Mutating a minibinder against serine-protein kinase RsbW

RsbW target sequence: MNNFEKTYTSSLDTARDIAADLTDYWSQCDVVSSDIEDLKLCVVELANNVFEHAYQEQEGKAIDVQCRFSDQDLVVTVAHFGLPLDEHSLETMLSSDLPSLDPNDPFSWATSGRGFYIMNALLDDVNVQESEGMTTFTLSKFNVLKPCR

Starting binder sequence: MRLFGEELTEKDVARIILVMRQVRRELRRRKATEENAPRVALEALARELDPSPERLREAAEELGRNRTIKEVARKLAEQLAEAYVEARRRQ

Predicted structure:
């Protein structure tokens, strides 16, 4: 399998573009369809957070996306050069619990700002590293390949 | 967790939250009005939750779970559209 590697320019449309490219790539690699859907949701949320928060909705900023496989497992990285993750967001990411959601106030679900711990419910690992002005998110999902036919 | 009479796993809840965030982004991006917010929300939801042809060929159990998630998400998207309109009126 060839690795995926592409640099995007930040914009309102970039999360959708990343999701489309990775979905095509994962399909070609025979990733299980339910994992493709979960990974797509996570990548879209992450890329939108990069645009909205790390780049403060500024266009024209680099977003580096890579995906590779190790045996049956895949790893996606998303790197940016904008504002680093603040301490509150890091503490929220380390929480393993989904929030208690008010079924009569779905707006609270959509604006919680706690996207990283939500990804941990769908993925096997999510981590972040910051080095020399670059922030890299690493998303891991194990055993994603369809059985051989 | 139970919502609208449906039992949801933690993964179901996570999927719904992520989808609802995209729905809210679309409402904001389109600057949805009181007249079109429900339609904008449901269109955004459909874009996020409609199964691929490959998923339709997979196990019937997964297809059934998708339909359950779609019904819960549809009700939440309508409520989200209403909350969006209410929030704008308070500005």
């Amino acid at each position: 399998m060839n690795n995926f590697e592409k640099t995007y320019t930040s914009s309102l449309d970039t999360a959708r573009d990343i999701a489309a490219d990775l979905t095509d790539y994962w399909s070609q690699c025979d990733v299980v369809s339910s994992d493709i859907e979960d990974l797509k949701l996570c990548v879209v949320e992450l890329a939108n957070n990069v645009f909205e928060h790390a780049y403060q909705e500024q266009e024209g900023k680099a977003i580096d996306v890579q995906c590779r496989f190790s045996d049956q497992d895949l790893v996606v990285t998303v790197a940016h050069f904008g504002l680093p993750l603040d301490e509150h967001s890091l503490e929220t990411m380390l929480s393993s619990d989904l929030p208690s959601l008010d079924p009569n106030d779905p707006f609270s679900w959509a604006t919680s700002g706690r996207g990283f711990y939500i990804m941990n419910a769908l993925l096997d690992d999510v981590n972040v590293q910051e080095s020399e002005g670059m922030t890299t998110f690493t998303l891991s999902k194990f055993n994603v390949l369809k059985p051989c036919r | 967790m139970r919502l609208f009479g449906e039992e949801l796993t933690e993964k179901d809840v996570a999927r719904i939250i992520l989808v609802m965030r995209q729905v809210r982004r679309e409402l904001r991006r389109r600057k949805a009005t009181e007249e079109n917010a429900p339609r904008v929300a449901l269109e955004a939801l459909a874009r996020e939750l409609d199964p691929s042809p490959e998923r339709l060929r997979e196990a019937a159990e997964e297809l059934g779970r998708n339909r359950t998630i779609k019904e819960v998400a549809r009700k939440l998207a309508e409520q989200l559209a209403e909350a969006y309109v209410e929030a704008r009126r308070r500005q």

All structures and binding effects here were computed, not measured.

With R24M/L76M, the binder was predicted to bind about as tightly as the starting design. Met24 lay against the target's Phe107 and Ala110 as arginine had, and Met76 took over leucine's contact with target Trp109. That patch apparently had little use for the arginine's charge. The start remained the current lead.

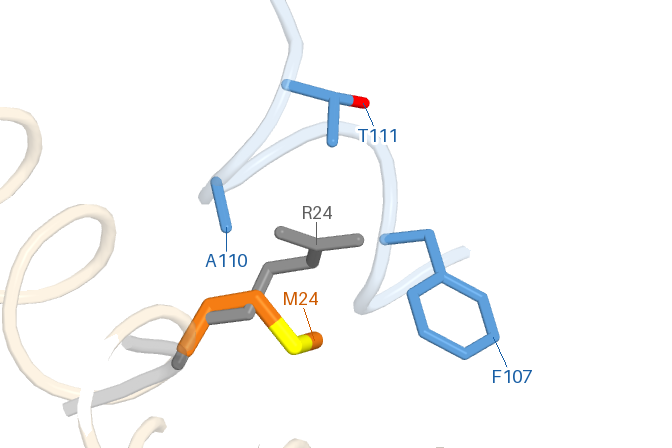
R24M near target Phe107, Ala110 and Thr111, with the old side chain gray, the new one orange and target residues blue. Throughout, dashed lines are the polar contacts of just the one model drawn; some don't hold up in repeat predictions, and the text doesn't count them.

Grafting K11M/E58L onto the current lead left its predicted grip essentially unchanged. In the binder's first helix, Met11 still touched target Leu122 and removed a positive charge near target Lys141. In the third helix, Leu58 gave up a hydrogen bond to target Ser33. The effects may have been small or may have cancelled, and neither mutation was kept.

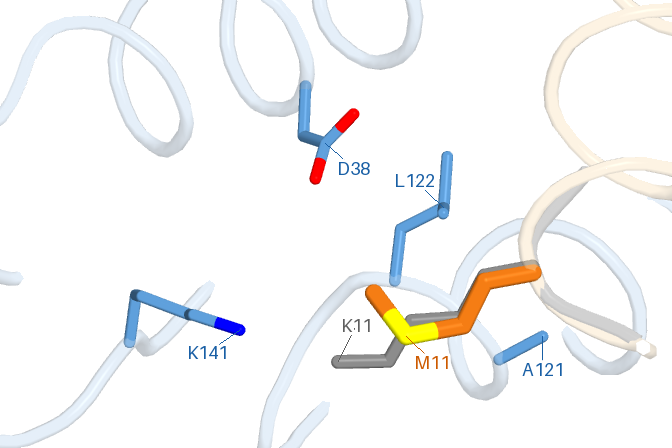
K11M with target Asp38, Ala121, Leu122 and Lys141.

The mutant containing I17A/V19A/R24L/K70Y bound more tightly in the model and became the current lead. Ala17 kept target Ile118 but let go of Leu101, Ala19 only grazed target Leu41, and Leu24 held the contacts with target Phe107 and Ala110. Position 70 had no lasting contact either way. Meanwhile, the binder's Val13 reached target Trp109 and its Met20 reached Ala110. Smaller side chains may have let the first helix settle closer, though no single mutation can be credited.

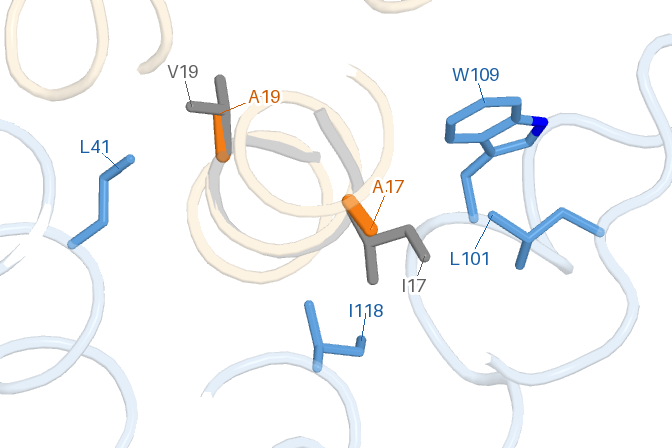
I17A/V19A with target Leu41, Leu101, Trp109 and Ile118.

Once R15H/R25T/E54L/Y84I was introduced, predicted binding became far weaker, and the mutant was dropped. His15 reduced a salt bridge with target Asp38 to a hydrogen bond. Thr25 lost the bridges to target Glu45 and Glu52, and Leu54 lost a bridge to target Lys146 and a hydrogen bond to Ser33. Ile84 made fuller contact with target Phe107. The lost charge pairs were plausible causes, but their shares could not be separated.

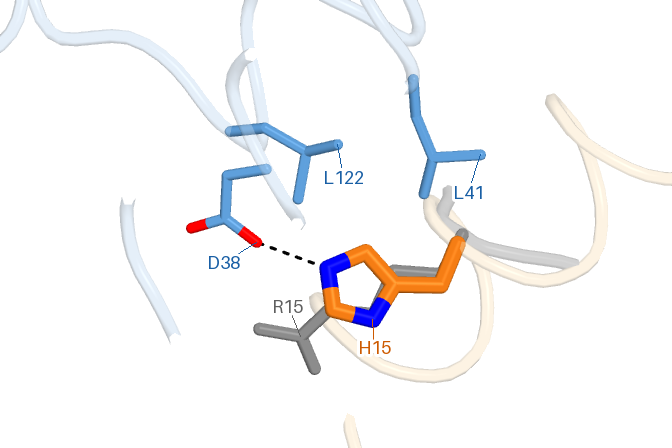
R15H with target Asp38, Leu41 and Leu122.

As for E48M, predicted binding stayed about level with the current lead. In the binder's second helix, methionine touched target Val44 as well as the Leu41 that glutamate had reached. A nonpolar side chain suits those neighbors, but the added contact brought no clear benefit, so the lead stood.

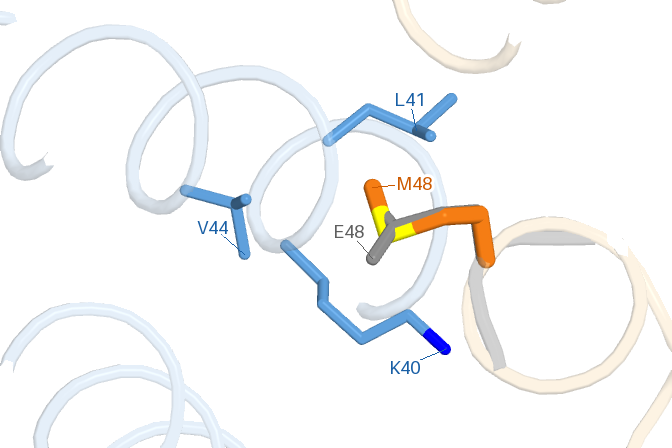
E48M with target Lys40, Leu41 and Val44.

Putting L18T into the current lead greatly loosened its predicted grip. Leu18, in the first helix, had nestled against target Leu41, Glu45 and Ile118. Threonine gained a hydrogen bond to Glu45 but no longer reached Ile118, and the binder shifted on the target. A short, polar side chain was probably a poor filler for this largely hydrophobic site. Leucine stayed.

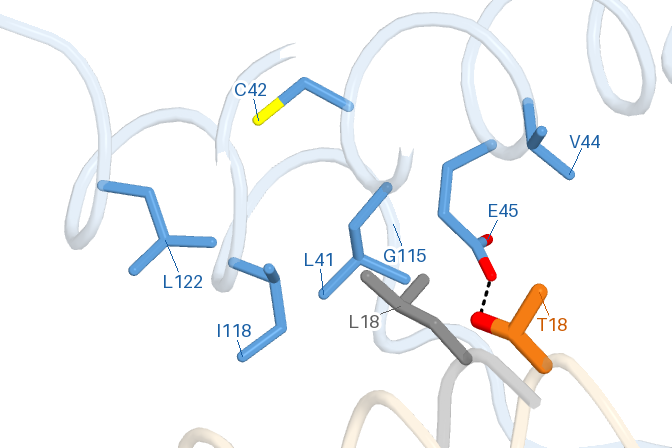
L18T among target Leu41, Val44, Glu45, Ile118 and Leu122.

The sequence carrying L18V/A19K was predicted to bind more loosely and was also set aside. Val18 retained target Leu41 and Ile118 but lost Glu45, while Lys19 only brushed Leu41, as alanine had. The binder's Arg29 also lost its hydrogen bonds to target Leu12 and Asn48. Taken with the threonine result, this suggested that position 18 needed leucine's reach as well as its nonpolar character.

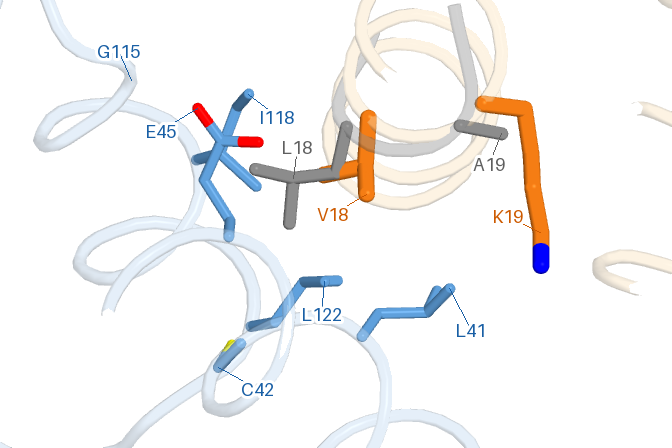
L18V/A19K with target Leu41, Glu45, Ile118 and Leu122.

With L3E/E10I/L80E/A83Y in place, the design became a weaker predicted binder, leaving the lead unchanged. Glu3, in the first strand, abandoned target Pro103 and Trp109, and Ile10 touched Trp109 instead of Leu98. In the fourth helix, Glu80 kept target Phe107 but lost Pro106, while Tyr83 lost alanine's contact with Phe107. Placing carboxylates beside this proline-rich, aromatic loop region was a likely cost.

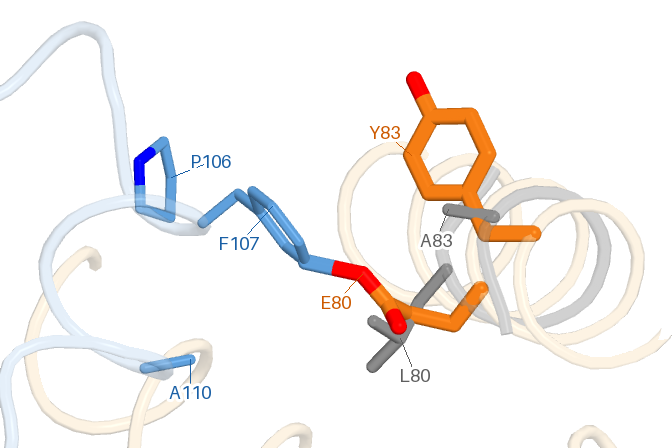
L80E/A83Y with target Pro106, Phe107 and Ala110.

For A17P/L49V, the prediction was much looser binding, and neither was kept. Pro17 actually touched more of the target than alanine had, adding Leu101 and Trp109 to Ile118, while Val49 lost leucine's contact with target Leu41. Proline cannot donate a backbone hydrogen bond and may have distorted the first helix, although the loss at position 49 could also have mattered.

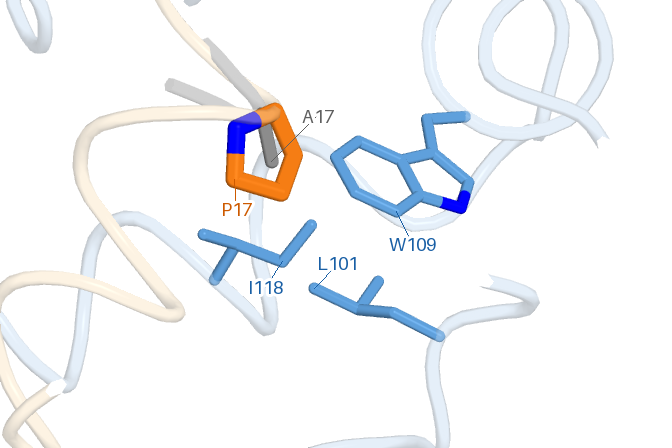
A17P with target Leu101, Trp109 and Ile118.

Adding Q22E/E48M to the current lead improved its predicted grip, and both were carried forward. Met48 again touched target Leu41 and Val44. Glu22 kept glutamine's contact with target Val44 and its hydrogen bond to Asn48, but lost the bond to Glu45. Since E48M alone had changed little, Q22E seemed to make the difference, by itself or together with Met48. The contacts did not show why.

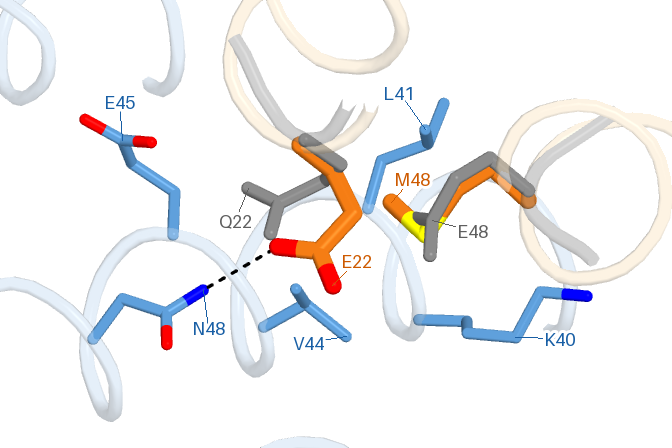
Q22E/E48M with target Lys40, Leu41, Val44, Glu45 and Asn48.

The mutant with R25L/R47D/E58L/A83S bound less tightly in the model and was discarded. Leu25 still rested against target Asn48 and Glu52 but could not form arginine's salt bridges. Asp47 removed a like-charge pairing with target Arg16 and kept a backbone hydrogen bond to Lys40. Leu58 lost a faint contact with target Ser33, and Ser83 stayed against target Phe107. Which change hurt was unclear.

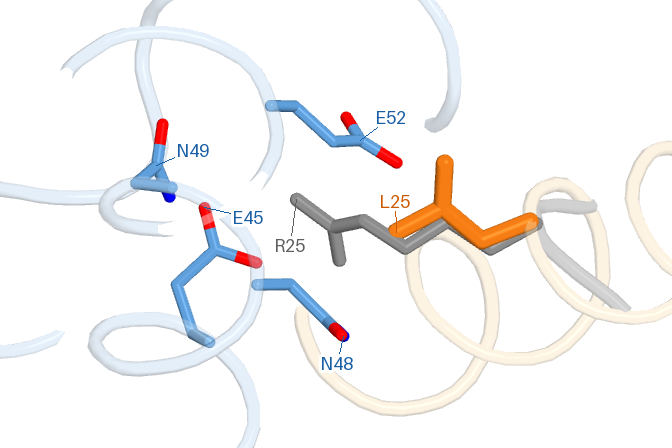
R25L with target Glu45, Asn48, Asn49 and Glu52.

After N66A was introduced, the design became a tighter predicted binder and took over as the current lead. Neither asparagine nor alanine at this fourth-helix position made lasting contact with the target. Elsewhere, the binder's Glu58 engaged target Ser33 and Lys146 more closely, while its Arg29 lost a hydrogen bond to target Leu12. Alanine favors helices, so the benefit may have come indirectly through the binder's fold.

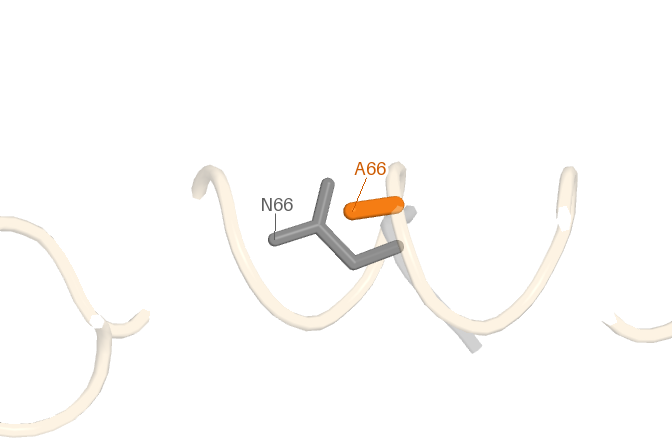
N66A, with no target residue close enough to be drawn.

With L3F/E10F/L24F/E54Q, the binder was expected to hold the target more loosely, so the lead stayed. Phe3 added target Leu101 to its contacts with Pro103 and Trp109, but the binder's Met1 lost those same residues, perhaps crowded out. Phe10 and Phe24 only preserved the existing contacts, and Gln54 gave up the salt bridge to target Lys146. Extra aromatic bulk did not appear to make up for the losses.

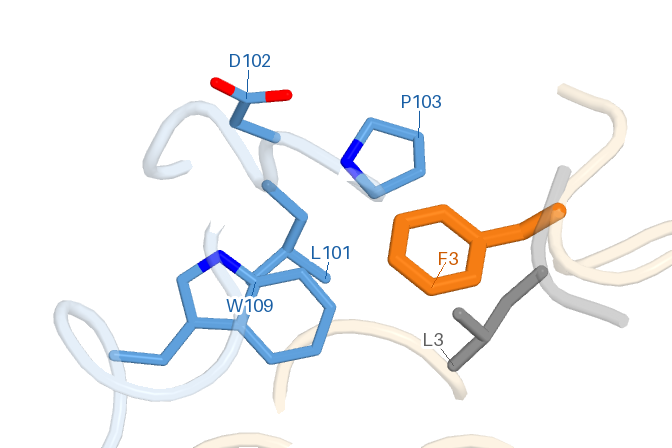
L3F with target Leu101, Asp102, Pro103 and Trp109.

Grafting in L18V/S52W weakened the predicted grip, and the pair was rejected. Val18 kept target Leu41 and Ile118 but fell short of Glu45 and Met119. Trp52, in a binder loop, lost serine's backbone hydrogen bond to target Glu37. Either could have contributed, but every mutant that shortened Leu18 had now fared worse.

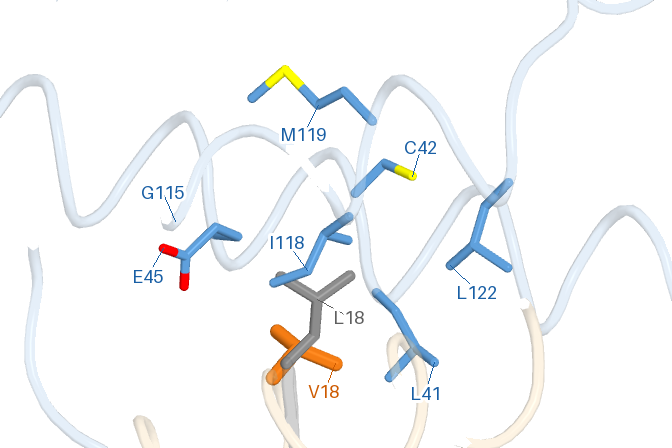
L18V among target Leu41, Glu45, Ile118, Met119 and Leu122.

The sequence containing L3I/L8I/K11T/R15K was predicted to bind far more loosely and was not kept. Ile3 preserved leucine's contacts, Ile8 lost a glancing one with target Trp109, and Thr11 nearly let go of target Leu122. Lys15 still formed the salt bridge to target Asp38. Yet the binder moved, pulling its Leu18 from target Met119 and its Leu24 from Phe107. Both mutants replacing Arg15 had done badly, hinting that arginine's shape mattered, though each carried other mutations.

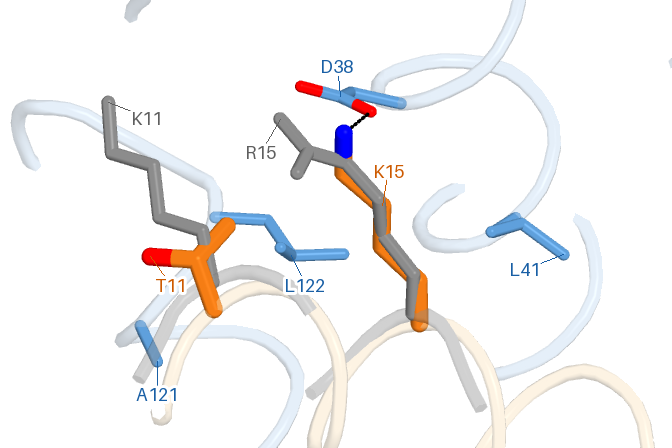
K11T/R15K with target Asp38, Leu41, Ala121 and Leu122.

Once R2Q/R25G was introduced, predicted binding was neither clearly tighter nor weaker, and the lead stood. Gln2 skimmed target Pro103 as arginine had. Gly25 lost all of arginine's contacts, including the salt bridges to target Glu45 and Glu52. Those bridges therefore seemed dispensable, which argued against blaming their loss for the weaker predictions with Thr25 and Leu25.

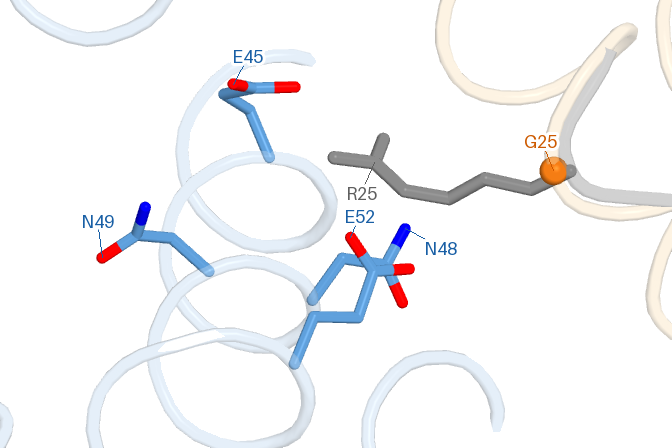
R25G with target Glu45, Asn48, Asn49 and Glu52.

The best design overall carried I17A/V19A/Q22E/R24L/E48M/N66A/K70Y. It was predicted to bind far better than the start, with a confidently modelled interface.

Final binder sequence: MRLFGEELTEKDVARIALAMREVLRELRRRKATEENAPRVALEALARMLDPSPERLREAAEELGRARTIYEVARKLAEQLAEAYVEARRRQ

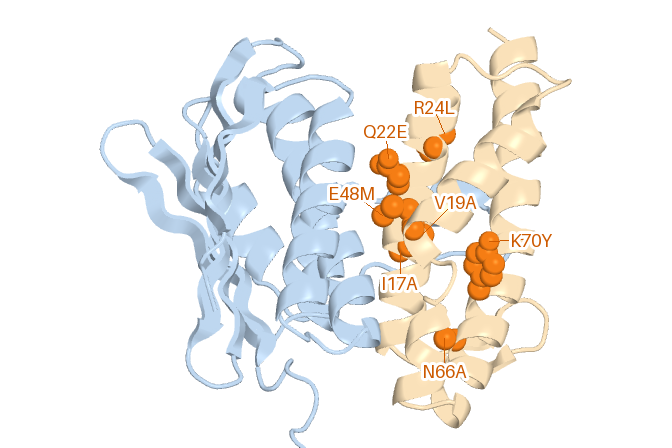
The final complex, with the target pale blue, the binder pale orange and side chains that differ from the start as orange spheres.

Against RsbW, the predictions favored a well-fitted, largely hydrophobic face on the binder's first helix. The clearest requirement was leucine at position 18, reaching target Leu41, Glu45, Ile118 and Met119. Around it, they favored small residues at 17 and 19 and leucine at 24, although these arrived together. The target's stretch from Leu101 to Ala110 was covered by the binder's nonpolar Met1, Leu3, Met20, Leu24, Leu76, Leu80 and Ala83.

Among charged positions, the predictions supported keeping the binder's Arg15 opposite target Asp38 and its Glu54 opposite Lys146, though neither was tested alone. Arg25 looked important but was replaceable. Glu22 together with Met48 helped beside target Val44, and so did Ala66, away from the interface.

The predictions argued most firmly against a shorter or polar residue at binder position 18. With less certainty, they disfavored proline within the first helix, acidic residues at 3 and 80, and added aromatic bulk against the target's Leu98 to Ala110 region.